Researcher: How does a small protein grip a site where exposed strand edges, acidic side chains and hydrophobic patches lie side by side? Each needs a different kind of partner to replace the water around it. The target is a bacterial CooT family nickel-binding protein, and the binder is an 82-residue minibinder.

Target sequence: MCEANAYIVDEKGDNTLVMEAVDLVEPEEDGVKLISIFGEQKFLKAKIHSLSLVDHKIFLKSDG

Starting binder sequence: GKYLYVIRTEDGRELGVYLDLDKGKYTIIVSERRIRQKIRENPDAPVPYIRVKSPREAMLALKEIIEKFTGKPVNFLIDDLQ

This is the structural model for those sequences.
Amino acid sequence: MCEANAYIVDEKGDNTLVMEAVDLVEPEEDGVKLISIFGEQKFLKAKIHSLSLVDHKIFLKSDG
Amino acid sequence: GKYLYVIRTEDGRELGVYLDLDKGKYTIIVSERRIRQKIRENPDAPVPYIRVKSPREAMLALKEIIEKFTGKPVNFLIDDLQ
């Protein structure tokens, strides 16, 4: 078990869960694709903001 | 060619960075199980290990690998991870 939940961080620093159990993060030209251990894929118009190895979390920030 | 970098902290946490030189794309792998799966799926790909002392240093290593590969800056918030 080492997959991570992914969140979008807003300007106030509040986190909104966008996908559970992500194991792959694939940057694309205009965003990022997230792939879960269940095979679910989401594309988000966002960039990687930070990763927490300790908390198993991925933080994304929307392209403005 | 393909490379799979594995960044490992002293306390045993791992990140993977899968580089596809032919497509010019990279993938961040955040699960150890998926790292092992990628190794099995790519038996001819080199798997360089990078050992670091902390999660902060792991993020710095990730940034350096991606920047060297893409030639573009990476704007991770590293100071907020400690």
């Amino acid at each position: 078990m080492c997959e991570a939940n992914a969140y979008i961080v807003d300007e106030k620093g509040d986190n909104t869960l966008v996908m559970e159990a992500v194991d792959l993060v694939e940057p694309e030209e205009d965003g990022v694709k997230l792939i879960s251990i269940f095979g679910e894929q989401k594309f988000l118009k966002a960039k990687i903001h930070s990763l927490s190895l300790v908390d198993h979390k991925i933080f994304l920030k929307s392209d403005g | 060619g393909k490379y799979l970098y594995v960044i490992r902290t002293e306390d045993g946490r791992e990140l993977g960075v899968y580089l596809d030189l032919d497509k010019g794309k990279y993938t961040i792998i955040v699960s150890e199980r998926r790292i092992r799966q990628k190794i099995r799926e790519n038996p001819d790909a080199p798997v360089p290990y990078i050992r670091v002392k902390s999660p902060r240093e792991a993020m710095l290593a990730l940034k350096e690998i991606i920047e060297k590969f893409t030639g573009k800056p990476v704007n991770f918030l590293i100071d907020d991870l400690q």

Modeller: The structures and binding effects here all come from computation, not experiment. In the starting model, binder Ile28 and Val30 form backbone hydrogen bonds with target Val25 and Asp23, while binder Leu77 pairs with target His49. Binder Leu15, Pro55 and Met59 gather around a hydrophobic patch formed by target Leu51, Leu53 and Val54. This is our initial working design, and each variant is compared with the working design of the moment.

Researcher: What does I28V/M59L do, in the binder's third strand and second helix?

Modeller: Predicted affinity is essentially unchanged, so the working design stays. Val28 keeps the backbone bond to target Val25, and Leu59 touches target Leu53 as well as Leu51. These conservative hydrophobic swaps seem tolerated together.

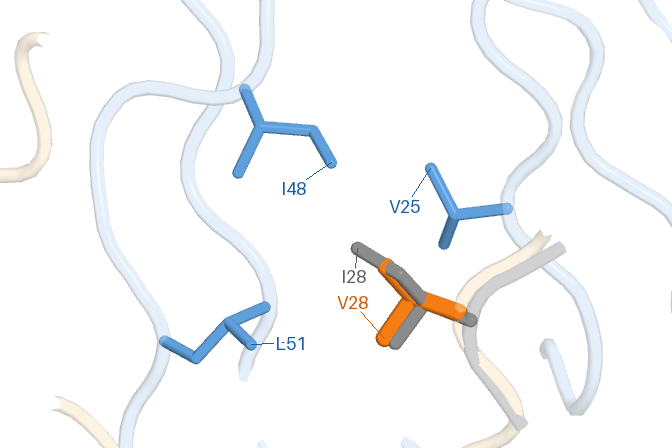
I28V is shown with the old side chain in gray, the new one in orange, and target Val25, Ile48 and Leu51 in blue. In every panel, a dashed line is a polar contact in that particular model; a bond that most other predictions lack is treated as absent in the text.

Researcher: And R34I, in the first helix?

Modeller: Predicted affinity decreases, and Arg34 stays. Both side chains lie against target Asp23 and Leu24, but only arginine can form the salt bridge with Asp23. Losing that charge pairing is the likely cost.

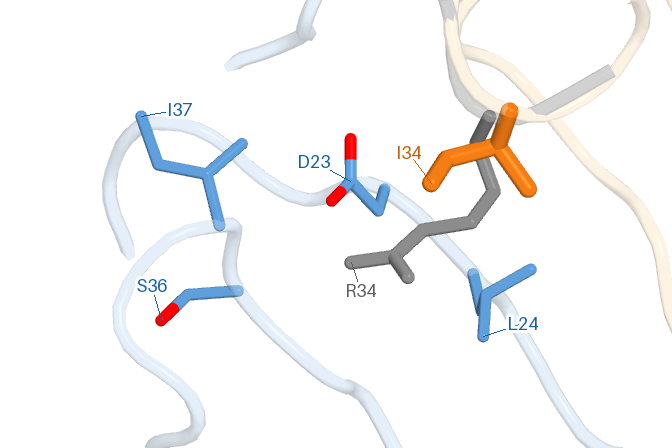
R34I is shown near target Asp23, Leu24, Ser36 and Ile37.

Researcher: What about I28W?

Modeller: This design is expected to be a much weaker binder and is set aside. Trp28 retains the backbone bond and adds contacts with target Val25, Ile48 and Leu51. More contact need not mean a better fit: the large ring may crowd the seam where the strands pair.

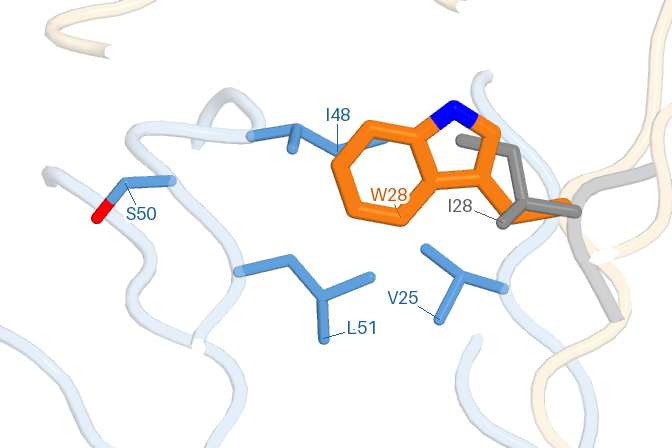
I28W is shown with target Val25, Ile48, Ser50 and Leu51.

Researcher: How does V30K fare, in the loop after that strand?

Modeller: It lowers predicted affinity and is dropped. Lys30 keeps the backbone bond to target Asp23 and reaches target Glu3 and Ala4, but forms no salt bridge. Partly burying an unpaired charge may be the penalty. Binder Ile29 and Leu77 also lose packing against target Leu24 and His49.

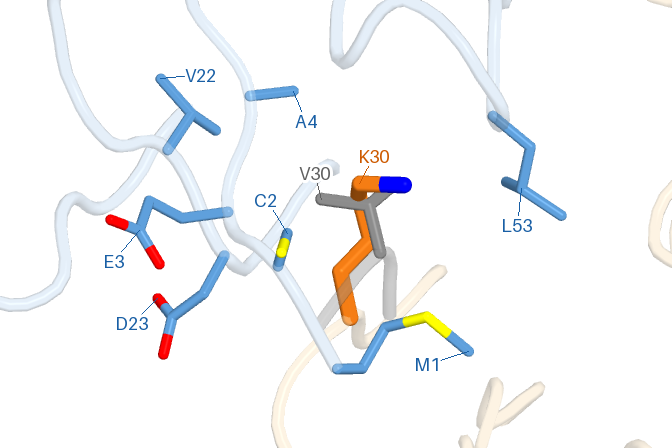
V30K is shown among target residues including Glu3, Ala4 and Asp23.

Researcher: What happens with R56K, in the second helix?

Modeller: Predicted affinity holds steady, and the mutation is not kept. Both residues are positive, and neither makes a lasting contact with the target.

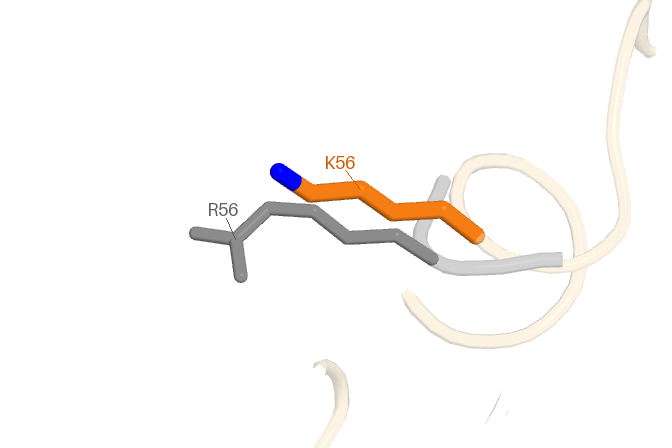
R56K is shown with no target residue close enough to draw.

Researcher: And L60K, in the same helix?

Modeller: Expected binding is about the same, so Leu60 remains. This swap adds a charge, but neither side chain steadily engages the target, which probably explains the indifference.

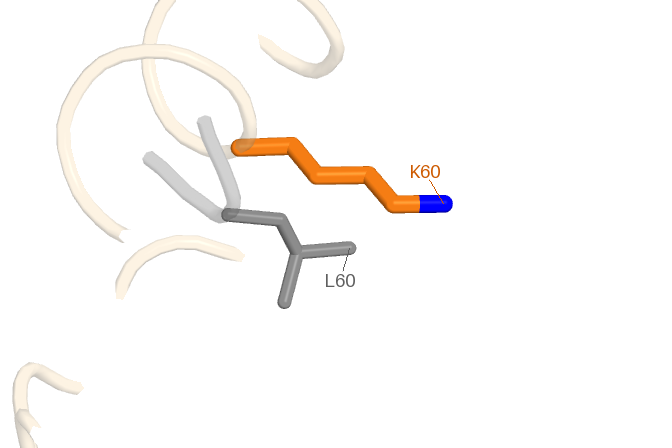
L60K is shown without any target residue in drawing range.

Researcher: What does F76L do, in the loop near the binder's C-terminus?

Modeller: It makes no appreciable difference to predicted affinity and is not adopted. Phe76 rests against target Ile48, whereas the smaller leucine only grazes Ile48, His49 and Ser50. The aromatic contact appears dispensable.

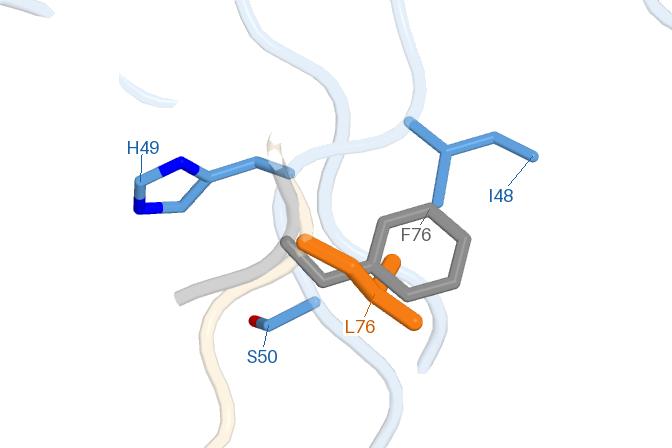
F76L is shown beside target Ile48, His49 and Ser50.

Researcher: What about F76D/L77Y?

Modeller: Predicted affinity stays level, leaving the working design in place. Asp76 has little contact with the target. Tyr77 loses the backbone bond to target His49 but takes over the contact with Ile48, while binder Ile28 and Met59 gain contacts with target Leu51 and Leu53. The gains may offset the losses.

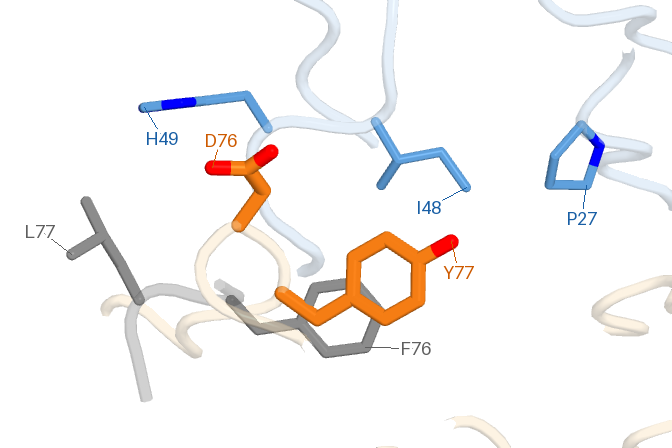
F76D/L77Y is shown near target Pro27, Ile48 and His49, with the old binder laid onto the new pose.

Researcher: And L62I/L77K, combining the second helix with that loop?

Modeller: A weaker binder is predicted, so neither mutation is kept. Ile62 loses leucine's faint contact with target Leu51. Lys77 preserves the backbone bond to target His49, but its packing moves from His49 to Ser50. A charge may suit this spot poorly, though the pair does not isolate either mutation's effect.

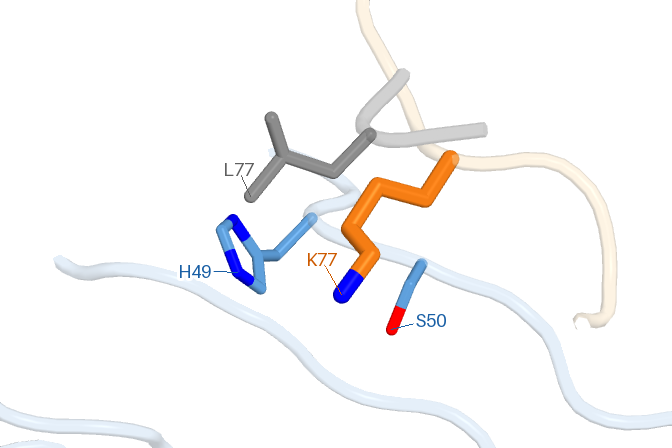
L77K is shown with target His49 and Ser50.

Researcher: How about L15W/P55R, in the second strand and second helix?

Modeller: Predicted affinity decreases sharply, and the pair is discarded. Trp15 touches target Leu53 but loses Leu51, and Arg55 only skims target Leu53, Val54 and His56, where proline sat against the first two. The whole binder shifts. Added bulk and charge plausibly disrupt the fit to this hydrophobic patch, but neither mutation can be blamed alone.

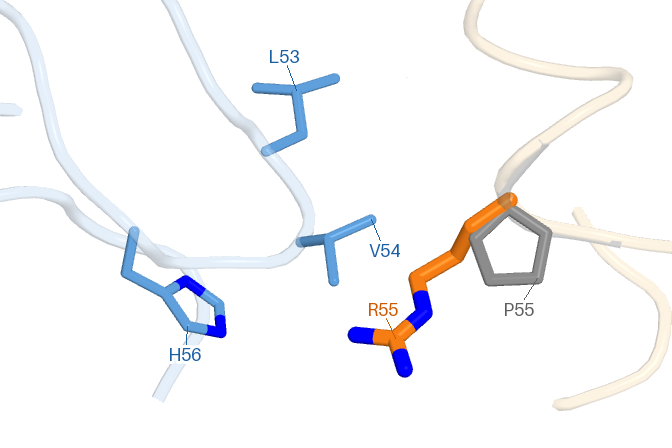
P55R is shown near target Leu53, Val54 and His56, with the old binder laid onto the new pose.

Researcher: What comes of L62A/L81K?

Modeller: Predicted affinity scarcely moves, and the working design stands. Ala62 gives up a marginal contact with target Leu51, and Lys81, in the terminal loop, loses leucine's contacts with target Ser50 and Leu51. New interactions may compensate: binder Ile28 meets target Leu51, and binder Ser31 hydrogen-bonds to target Asp23.

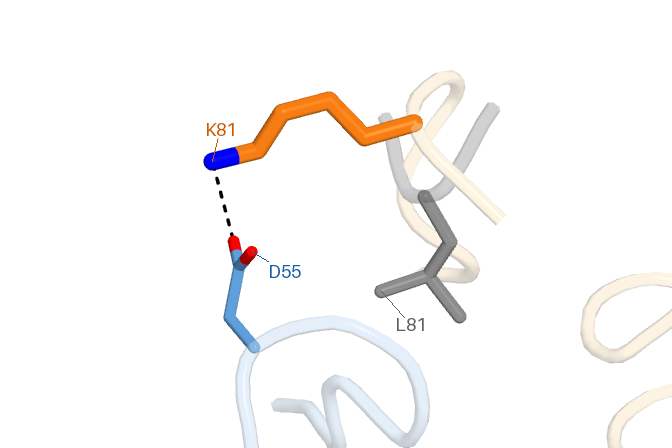
L81K is shown near target Asp55, with the old binder laid onto the new pose.

Researcher: And P48K, in another binder loop?

Modeller: The design is expected to bind about as well as before and is not carried forward. Neither residue has a stable target contact. Binder Thr27 loses touch with target Glu26 at no evident cost.

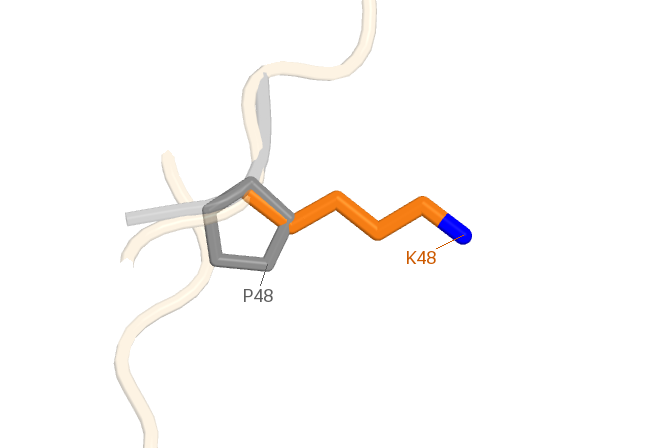
P48K is shown with no target residue near enough to include.

Researcher: What does E14F/T27A do, in the second and third strands?

Modeller: Predicted affinity increases, and this becomes the working design. Phe14 brushes target Leu53, whereas Glu14 had no steady contact. Ala27 keeps threonine's contacts with target Leu24 and Glu26. Nearby, binder Val30 reaches target Glu3, and binder Ser31 hydrogen-bonds to target Asp23, although that bond also appears in designs predicted to be weaker. A smaller residue at 27 might ease strand pairing, or phenylalanine might suit the hydrophobic patch, but the contacts do not settle which matters.

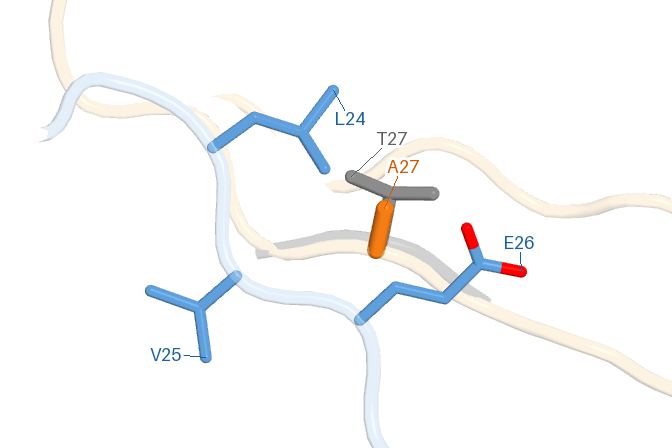
T27A is shown alongside target Leu24, Val25 and Glu26.

Researcher: On that background, what about P55S?

Modeller: There is no real change in predicted affinity, so Pro55 stays. Proline sits against target Val54, while serine only grazes Leu53 and Val54. Proline itself therefore seems unnecessary, at least when its replacement is small.

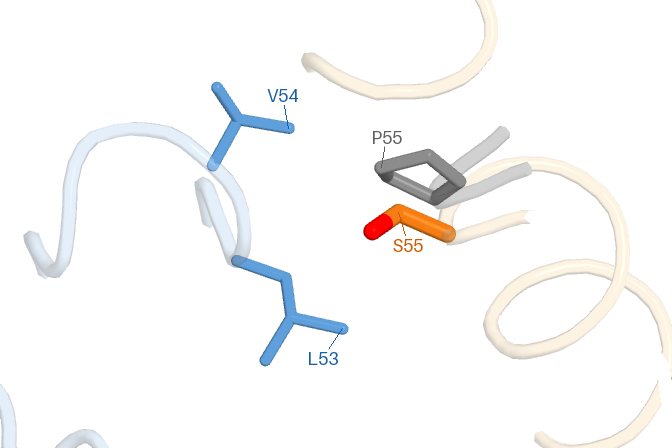
P55S is shown next to target Leu53 and Val54.

Researcher: And V30L?

Modeller: This is expected to be a stronger binder, and Leu30 joins the working design. It keeps the contact and backbone bond with target Asp23 and adds a backbone bond to target Glu3. A side chain cannot make that bond itself, so leucine, which branches farther from the main chain than valine, may let the loop settle differently. Unlike lysine, it adds reach without charge.

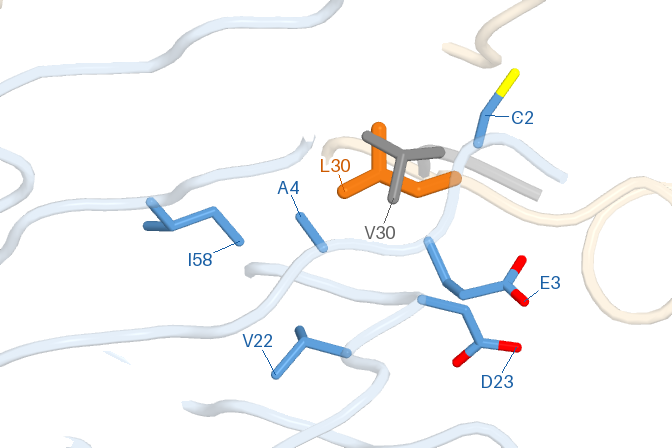
V30L is shown with target Cys2, Glu3, Ala4, Val22, Asp23 and Ile58.

Researcher: How does I28Y fare?

Modeller: Predicted affinity decreases, so Ile28 is retained. Tyr28 maintains the backbone bond and adds contacts with target Val25, Pro27 and Ile48. With valine tolerated and both aromatics disfavored, the likely reading is that this position has limited room.

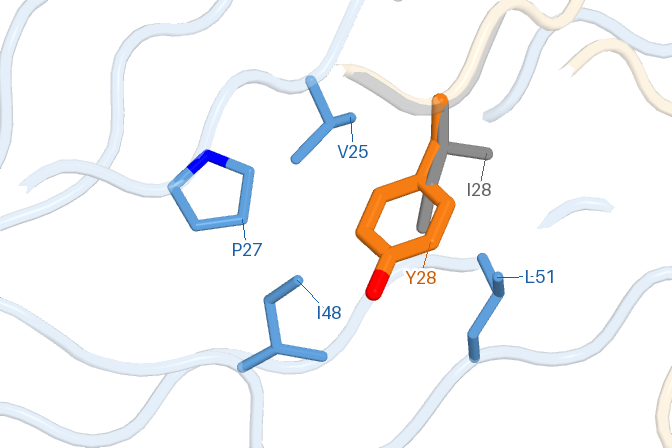
I28Y is shown against target Val25, Pro27, Ile48 and Leu51.

Researcher: What about D80E, in the terminal loop?

Modeller: It increases predicted affinity and enters the working design. Asp80 lies along target Ser52, Leu53 and Val54, hydrogen-bonding to Ser52 and to the backbone of the other two. Glu80 loses the Ser52 bond but keeps the rest. Its extra methylene may let the carboxylate meet the backbone with less strain, though the contacts alone do not explain the gain. Binder Ile29 also regains contact with target Leu24, while binder Asp79 comes close to target Asp55, a possible repulsion.

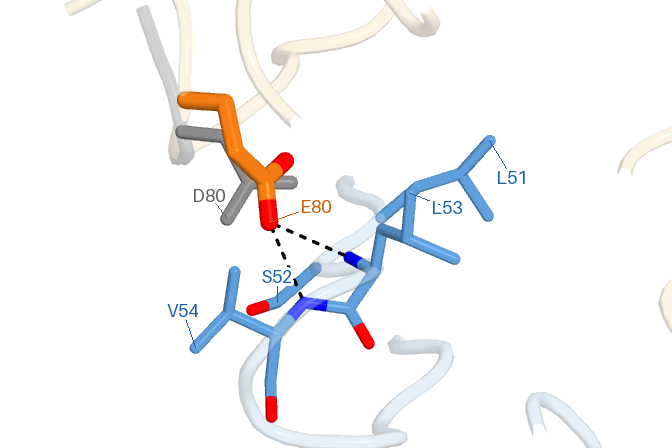
D80E is shown with target Leu51, Ser52, Leu53 and Val54.

Researcher: Which design comes out best overall?

Modeller: The one carrying E14F/T27A/V30L/D80E. Its predicted affinity is far higher than the starting design's, and its interface is modelled with confidence.

Final binder sequence: GKYLYVIRTEDGRFLGVYLDLDKGKYAIILSERRIRQKIRENPDAPVPYIRVKSPREAMLALKEIIEKFTGKPVNFLIDELQ

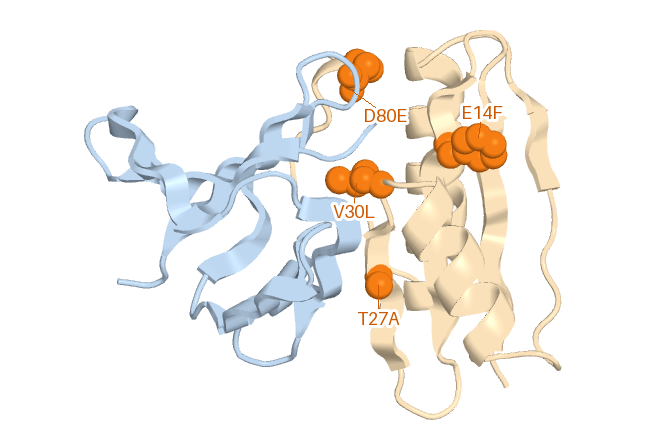
The final complex shows the target in pale blue and the binder in pale orange, with the E14F/T27A/V30L/D80E side chains as orange spheres.

Researcher: So what does this target want from a binder?

Modeller: The predictions favor backbone pairing along two stretches. Binder Ile28 and Leu30 bond to target Val25, Asp23 and Glu3, while binder Leu77 and Asp79 bond to target His49 and Leu51.

On the binder, they favor a compact aliphatic side chain at 28, leucine at 30, arginine at 34 to pair with target Asp23, and glutamate at 80 to meet the backbone of target Leu53 and Val54. Binder Phe14 and Ala27 are supported only as a pair. Binder Met59 and Pro55 cover the hydrophobic patch, although serine is tolerated at 55, as is leucine at 76.

The predictions argue against aromatics at binder position 28, lysine at 30 and removing the Arg34 salt bridge, as well as the combinations L15W/P55R and L62I/L77K. Lysine at binder positions 48, 56 or 60, which lack steady target contacts, offers no predicted gain.